# Fitting a nanobody to a patch of acidic and aromatic residues

The site poses a mixed chemical problem: acidic side chains, which need water or polar partners, lie among aromatic and other nonpolar ones, which gain from burial. This mostly loop-built patch belongs to a bacterial spore germination immunoglobulin-like domain-containing protein from unclassified Candidatus Peregrinibacteria.

Target sequence: MNYLFTFFFFTGLLLTSCIPSDGSTNEDIHVFSPQSKSIVAQTFTIEGEARGYWYFEATFPLRIEDKDGHTLLQSYATAQDDWMTEEYVPFTEELSVEVSEDTPSVLILEKSNPSGLPEHAAEIRIPITITPGLSPPNTP

Starting nanobody: EVQLVESGGGLVQAGESLRLSCAASGSTSDILMMGWYRQPPGKQREGVAAISIFGGTAYAESVKGRFAISKANAKNTVYLQMNSLRPEDTAVYYCKVQHGKHFYWGQGTQVTVSS

The predicted pose of the binder on its target:
Amino acid sequence: MNYLFTFFFFTGLLLTSCIPSDGSTNEDIHVFSPQSKSIVAQTFTIEGEARGYWYFEATFPLRIEDKDGHTLLQSYATAQDDWMTEEYVPFTEELSVEVSEDTPSVLILEKSNPSGLPEHAAEIRIPITITPGLSPPNTP
Amino acid sequence: EVQLVESGGGLVQAGESLRLSCAASGSTSDILMMGWYRQPPGKQREGVAAISIFGGTAYAESVKGRFAISKANAKNTVYLQMNSLRPEDTAVYYCKVQHGKHFYWGQGTQVTVSS
């Protein structure tokens, strides 16, 4: 009779990871940097991972808009590994936006949607401020 | 759900050509990508070529200029034309398709290139 075997103790430890995201929540993409509401330089790096199906032909579109919805940058992120998978695939991109003053903006990372159907569209939005005179500190 | 049938593998001599086929059946209306992977003996599986529903293609660097992927529109069939075959192209070749958020594999076909 070995009840100390129960140190595992029927361990229905459901680690449903409930990490509240910043406010741009989608389980299919995680952006590690920049953090929501951070200040970034005119040249900065985005880092993250997305499910393979977030990409199409190895990329997904991204853009930066100012507070009035004007496009400041239109670009893409490229998968760093084979993207034809349901698993997370990393991306790292260097972005450059010229601004003359501190510019509140939104970084938008769109799921690739080759079908064009609205039910397959998705995006995350990360508010940032782009500054012309700051070398960014390492934000966590 | 999608079923895949590969064909066209075999034994050939270096410098010869083969054409692989992969026919998709079942629920084929949402196929977004079709492609080929290979697993050389004792190595990890690697991507070879892919084609999208819009006709965009991608190739591994090691096969560019020698292999050509194509698609039969109404048949949900993808082809891999393999020219100028080398012994290092020896592998089991797998068809892979993207159907929505899901990826399906064929069972593989052996390609062996002898000197």

All structures and binding effects here are computed, not measured, and may be mistaken. Numbering is sequential along each chain, not an antibody scheme. Every edit is in the nanobody, and each mutant is made from and compared with the reference, the best design so far.

## Mutant 1

Problem: Leu32 in CDR1 rests on target Pro114, and Phe103 in CDR3 on target Met84, Thr85 and Glu86. What do Leu32Ile and Phe103Tyr do?

Solution: Predicted binding is reduced, and the nanobody cannot be placed reliably. Either the shifted branch or the added hydroxyl might spoil a close fit.

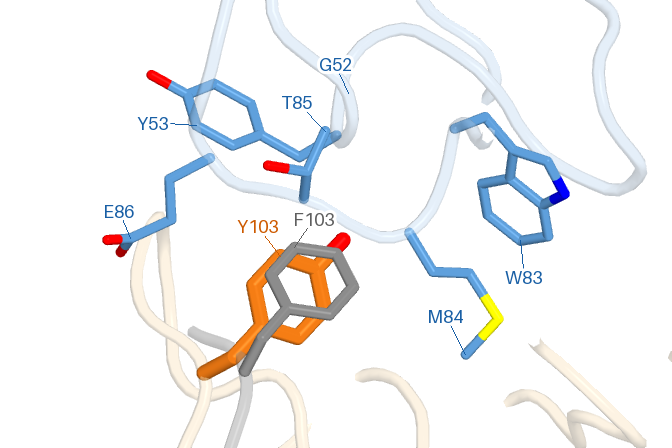
Phe103Tyr is shown by target Met84, Thr85 and Glu86, with the old side chain gray, the new one orange and target residues blue. Each close-up shows one of several predicted models, with close polar atoms joined by dashes; a bond that most other predictions lack is treated as absent in the text.

## Mutant 2

Problem: In CDR2, Ser52 touches target Phe56 and hydrogen-bonds to Glu57, while Phe54 contacts target Phe56 and Pro114. How do Ser52Arg and Phe54Tyr fare?

Solution: The mutant ranks lower, with an uncertain binding geometry. Arginine complements glutamate in charge but may be too long here, although the tyrosine could also be responsible.

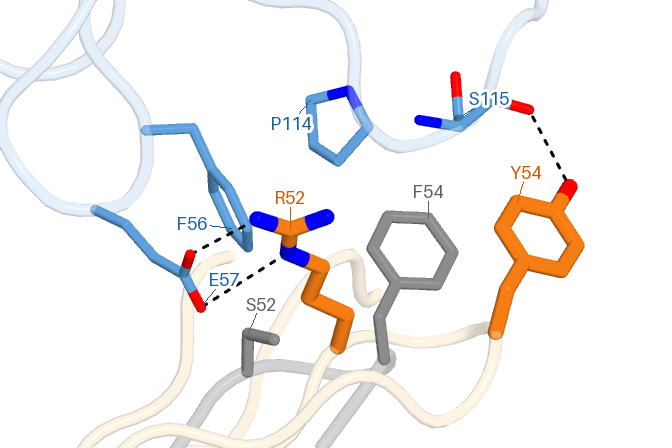
Ser52Arg and Phe54Tyr appear with target Phe56, Glu57 and Pro114.

## Mutant 3

Problem: Phe54 meets target Phe56 and Pro114; Lys101 in CDR3 forms a salt bridge with target Asp28 and leans on Tyr53. What follows from Phe54Leu and Lys101Arg?

Solution: The pair is favored by the calculation and becomes the reference. The nanobody shifts, Leu54 keeps only Phe56, and Arg101 retains lysine's partners. These contacts do not explain the gain.

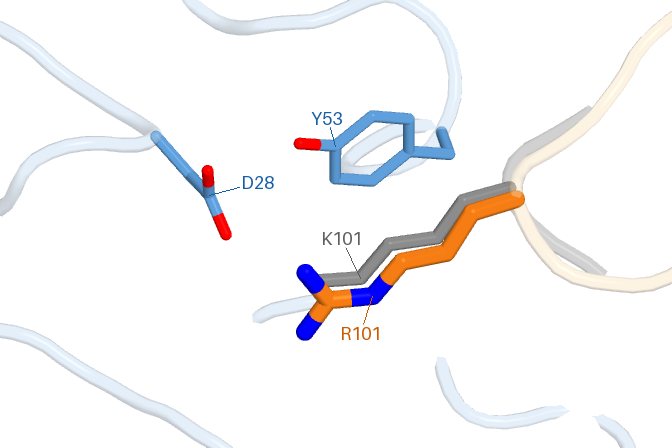
Lys101Arg is drawn beside target Asp28 and Tyr53.

## Mutant 4

Problem: Lys96 in CDR3 hydrogen-bonds to the backbone of target Met84, and Phe103 covers Met84 through Glu86. What happens with Lys96Arg and Phe103Tyr?

Solution: The calculation strongly disfavors them and finds no dependable arrangement. Both enlarge side chains near Met84, so crowding is plausible.

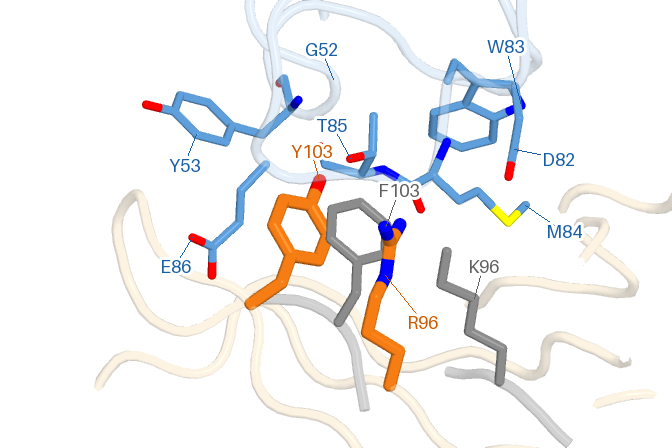
Lys96Arg and Phe103Tyr are shown along target Asp82 through Glu86.

## Mutant 5

Problem: Leu32 sits against target Pro114, and Phe103 against Met84 through Glu86. Where do Leu32Pro and Phe103His rank?

Solution: They rank far lower, and docking is uncertain. Proline may distort CDR1, or histidine may cover the target less well than the larger, nonpolar phenyl ring.

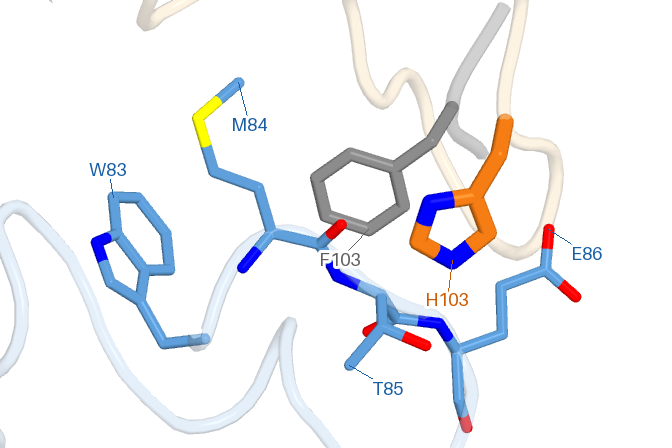
Phe103His is pictured near target Met84, Thr85 and Glu86.

## Mutant 6

Problem: Leu32 contacts target Pro114, while Gly56 in CDR2 only grazes target Glu57. What is the effect of Leu32Val and Gly56Met?

Solution: Predicted binding is greatly reduced, with no trustworthy placement. Valine may fall short of Pro114, but methionine's part cannot be separated out.

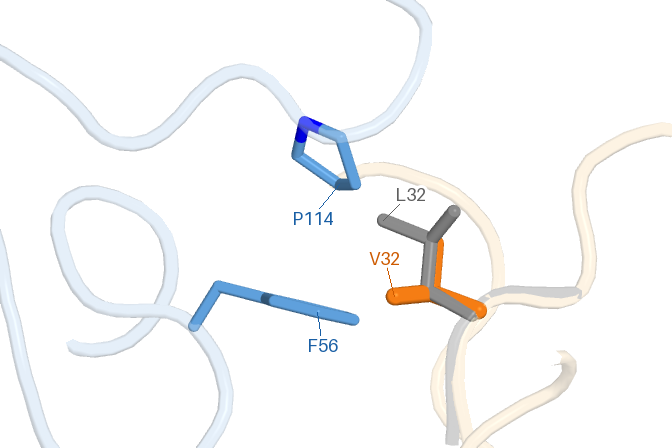
Leu32Val appears with target Phe56 and Pro114.

## Mutant 7

Problem: Met34 in CDR1 has no consistent contact with the target. Does Met34Trp matter?

Solution: It is predicted to strengthen binding and joins the reference. The nanobody repositions, and Trp34 just brushes target Met84. So light a touch suggests an indirect effect, perhaps on loop shape.

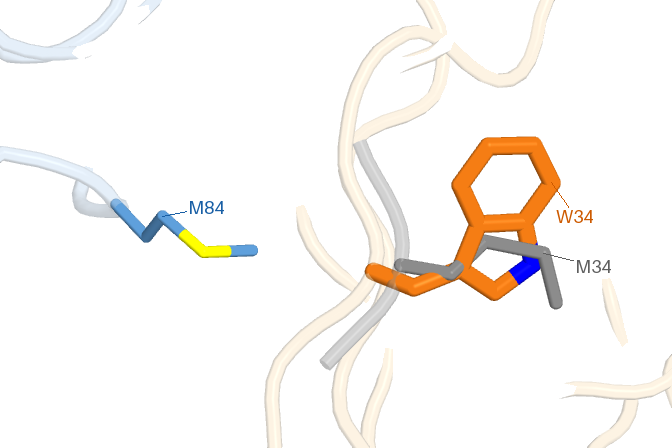
Met34Trp is shown with target Met84.

## Mutant 8

Problem: Ile53 in CDR2 lies on target Phe56; Arg101 pairs with target Asp28 and touches Tyr53. How do Ile53Gln and Arg101His compare with the reference?

Solution: They come out far behind in the prediction, without a well-defined complex. Short, mostly neutral histidine probably cannot sustain the salt bridge, and glutamine brings polarity to an aromatic surface.

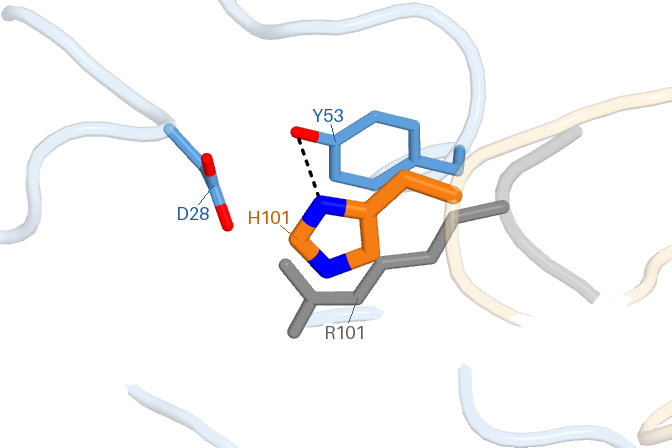
Arg101His is drawn near target Asp28 and Tyr53.

## Mutant 9

Problem: Met33 in CDR1 spans target Phe56, Trp83 and Met84, and Trp34 skims Met84. What comes of Met33Val and Trp34Met?

Solution: The mutant is heavily disfavored by the calculation. Val33 misses Trp83, and Met34 makes no lasting contact. As the nanobody shifts, its Ser52 loses target Glu57 and Leu32 leaves Pro114. New contacts, from its Asp30 and Leu32 to target His120 and its Tyr37 to Met84, apparently do not compensate. Undoing the helpful Trp34 probably contributes.

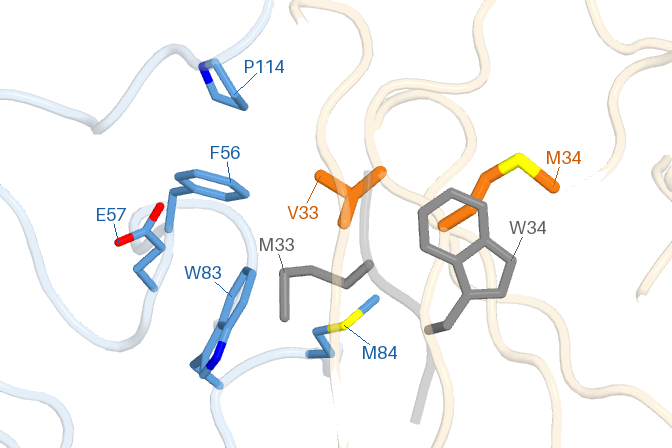
Met33Val and Trp34Met appear with target Phe56, Trp83 and Met84.

## Mutant 10

Problem: Gly55 in CDR2 lightly touches target Glu57, and Lys96 bonds to the target's Met84 backbone. What do Gly55Gln and Lys96His do?

Solution: They are predicted to weaken binding sharply. In a shifted complex, His96 keeps the hydrogen bond and presses on Met84, while Gln55 finds no regular partner. Nanobody Tyr37 gains Met84 and Leu54 gains Pro114, but Ile53 loses target Phe56. Giving up lysine's charge or glycine's flexibility may outweigh the added packing.

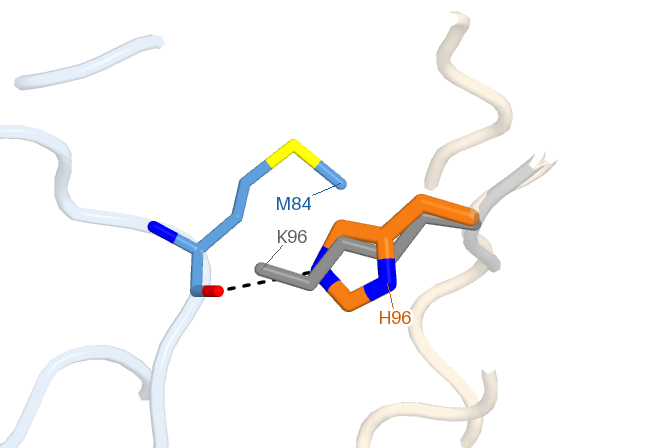
Lys96His is pictured beside target Met84.

## Mutant 11

Problem: Met33 contacts target Phe56, Trp83 and Met84; Ser52 touches target Phe56 and bonds to Glu57. How do Met33Ala and Ser52Thr fare?

Solution: Predicted binding is improved, and both edits enter the reference. Ala33 retains only Met84, and Ile53 leaves target Phe56. Thr52 keeps serine's contacts, including the hydrogen bond, and reaches Trp83. Its methyl group may use space that methionine vacates, though neither edit is tested alone.

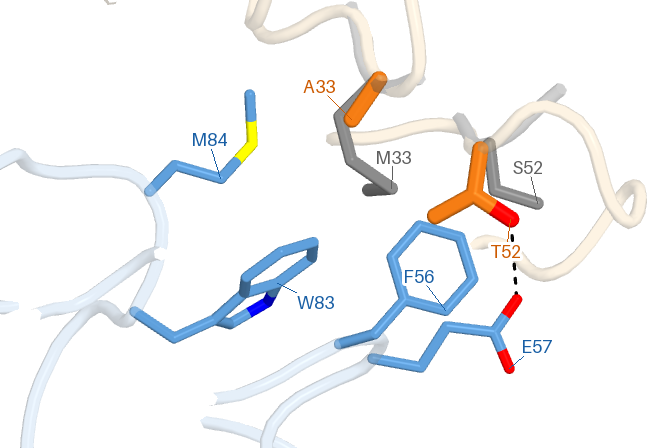
Met33Ala and Ser52Thr are shown with target Phe56, Glu57, Trp83 and Met84.

## Mutant 12

Problem: Arg101 forms a salt bridge with target Asp28 and rests on Tyr53. What does Arg101Lys change?

Solution: Predicted binding is essentially unchanged, so the reference keeps arginine. Lysine makes the same contacts, suggesting that either long, positive side chain serves.

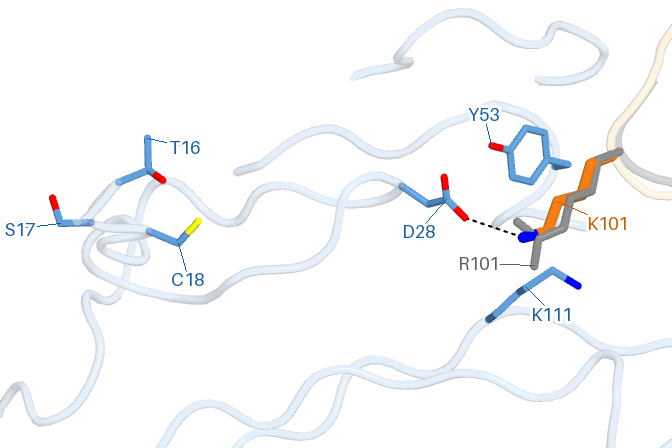
Arg101Lys appears by target Asp28 and Tyr53.

## Mutant 13

Problem: Leu32 touches target Pro114. Phe103 now lies against target Tyr53 and Met84 through Glu86, its backbone hydrogen-bonding to Glu86. Where do Leu32Tyr and Phe103Asn rank?

Solution: They rank much lower, leaving the nanobody's position unresolved. Asparagine probably cannot replace the ring's broad packing, and tyrosine may fit poorly at Pro114.

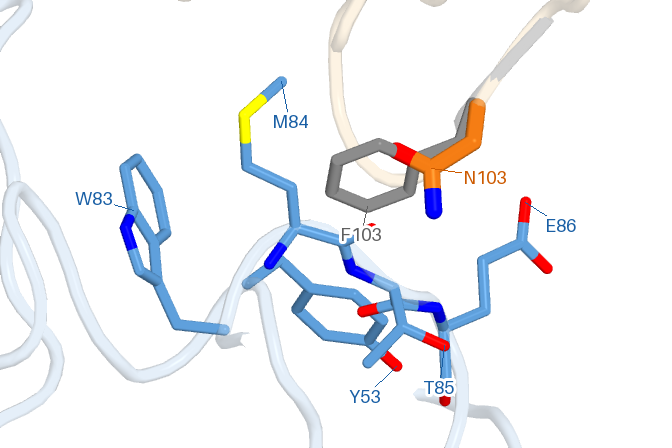
Phe103Asn is drawn with target Tyr53, Met84, Thr85 and Glu86.

## Mutant 14

Problem: Thr52 contacts target Phe56, Glu57 and Trp83, with a hydrogen bond to Glu57. What is the effect of Thr52Asp?

Solution: This single edit is strongly disfavored by the calculation, and no reliable complex emerges. Replacing a hydroxyl donor with a carboxylate likely turns the bond to Glu57 into repulsion.

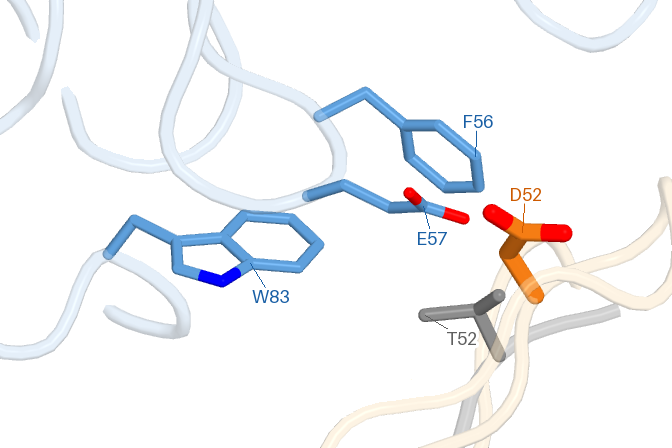
Thr52Asp is shown among target Phe56, Glu57 and Trp83.

## Mutant 15

Problem: Leu54 lies on target Phe56, and nanobody Gly56 scarcely meets target Glu57. What follows from Leu54Phe and Gly56Trp?

Solution: The mutant comes out ahead in the prediction and becomes the reference. Phe54 contacts target Phe56 and Pro114, Trp56 settles against Glu57 and Trp83, and Leu32 also reaches Phe56. Wider aromatic coverage plausibly helps, but the credit cannot be divided between the edits.

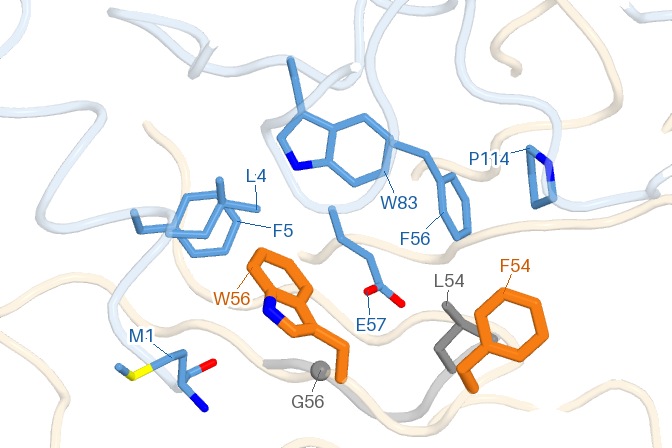
Leu54Phe and Gly56Trp appear with target Phe56, Glu57, Trp83 and Pro114.

## What the predictions favor at this site

Mutant 15 is the best design overall, ranking far above the start with a confidently modelled interface. It carries Met33Ala, Met34Trp, Ser52Thr, Gly56Trp and Lys101Arg.

Final nanobody: EVQLVESGGGLVQAGESLRLSCAASGSTSDILAWGWYRQPPGKQREGVAAITIFGWTAYAESVKGRFAISKANAKNTVYLQMNSLRPEDTAVYYCKVQHGRHFYWGQGTQVTVSS

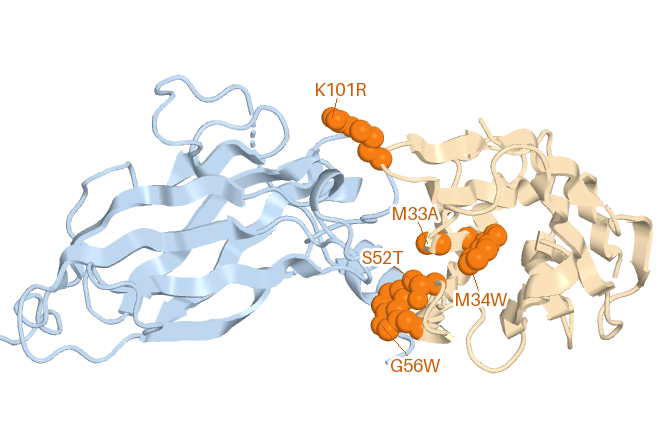
The final complex shows the target in pale blue and the nanobody in pale orange, with side chains that differ from the start as orange spheres.

For the target's acids, the predictions favor a small hydroxyl side chain at nanobody position 52 for Glu57, and arginine or lysine at 101 for Asp28. Nanobody Tyr37 and His102, never varied, hydrogen-bond to Asp82 and Glu86 respectively, while Lys96 bonds to the Met84 backbone.

For packing, they favor nanobody Leu32 and Phe54 over target Phe56 and Pro114, Trp56 against Trp83, and Phe103 across Tyr53 and Met84 through Glu86. Small Ala33 works alongside Thr52, and Trp34 helps despite minimal contact.

The clearest thing to avoid is a negative charge at 52. Every mutant altering Leu32, Lys96 or Phe103 also ranks lower, as does the one with histidine at 101. Each of those carries a second edit, so the case for keeping these side chains is suggestive rather than settled.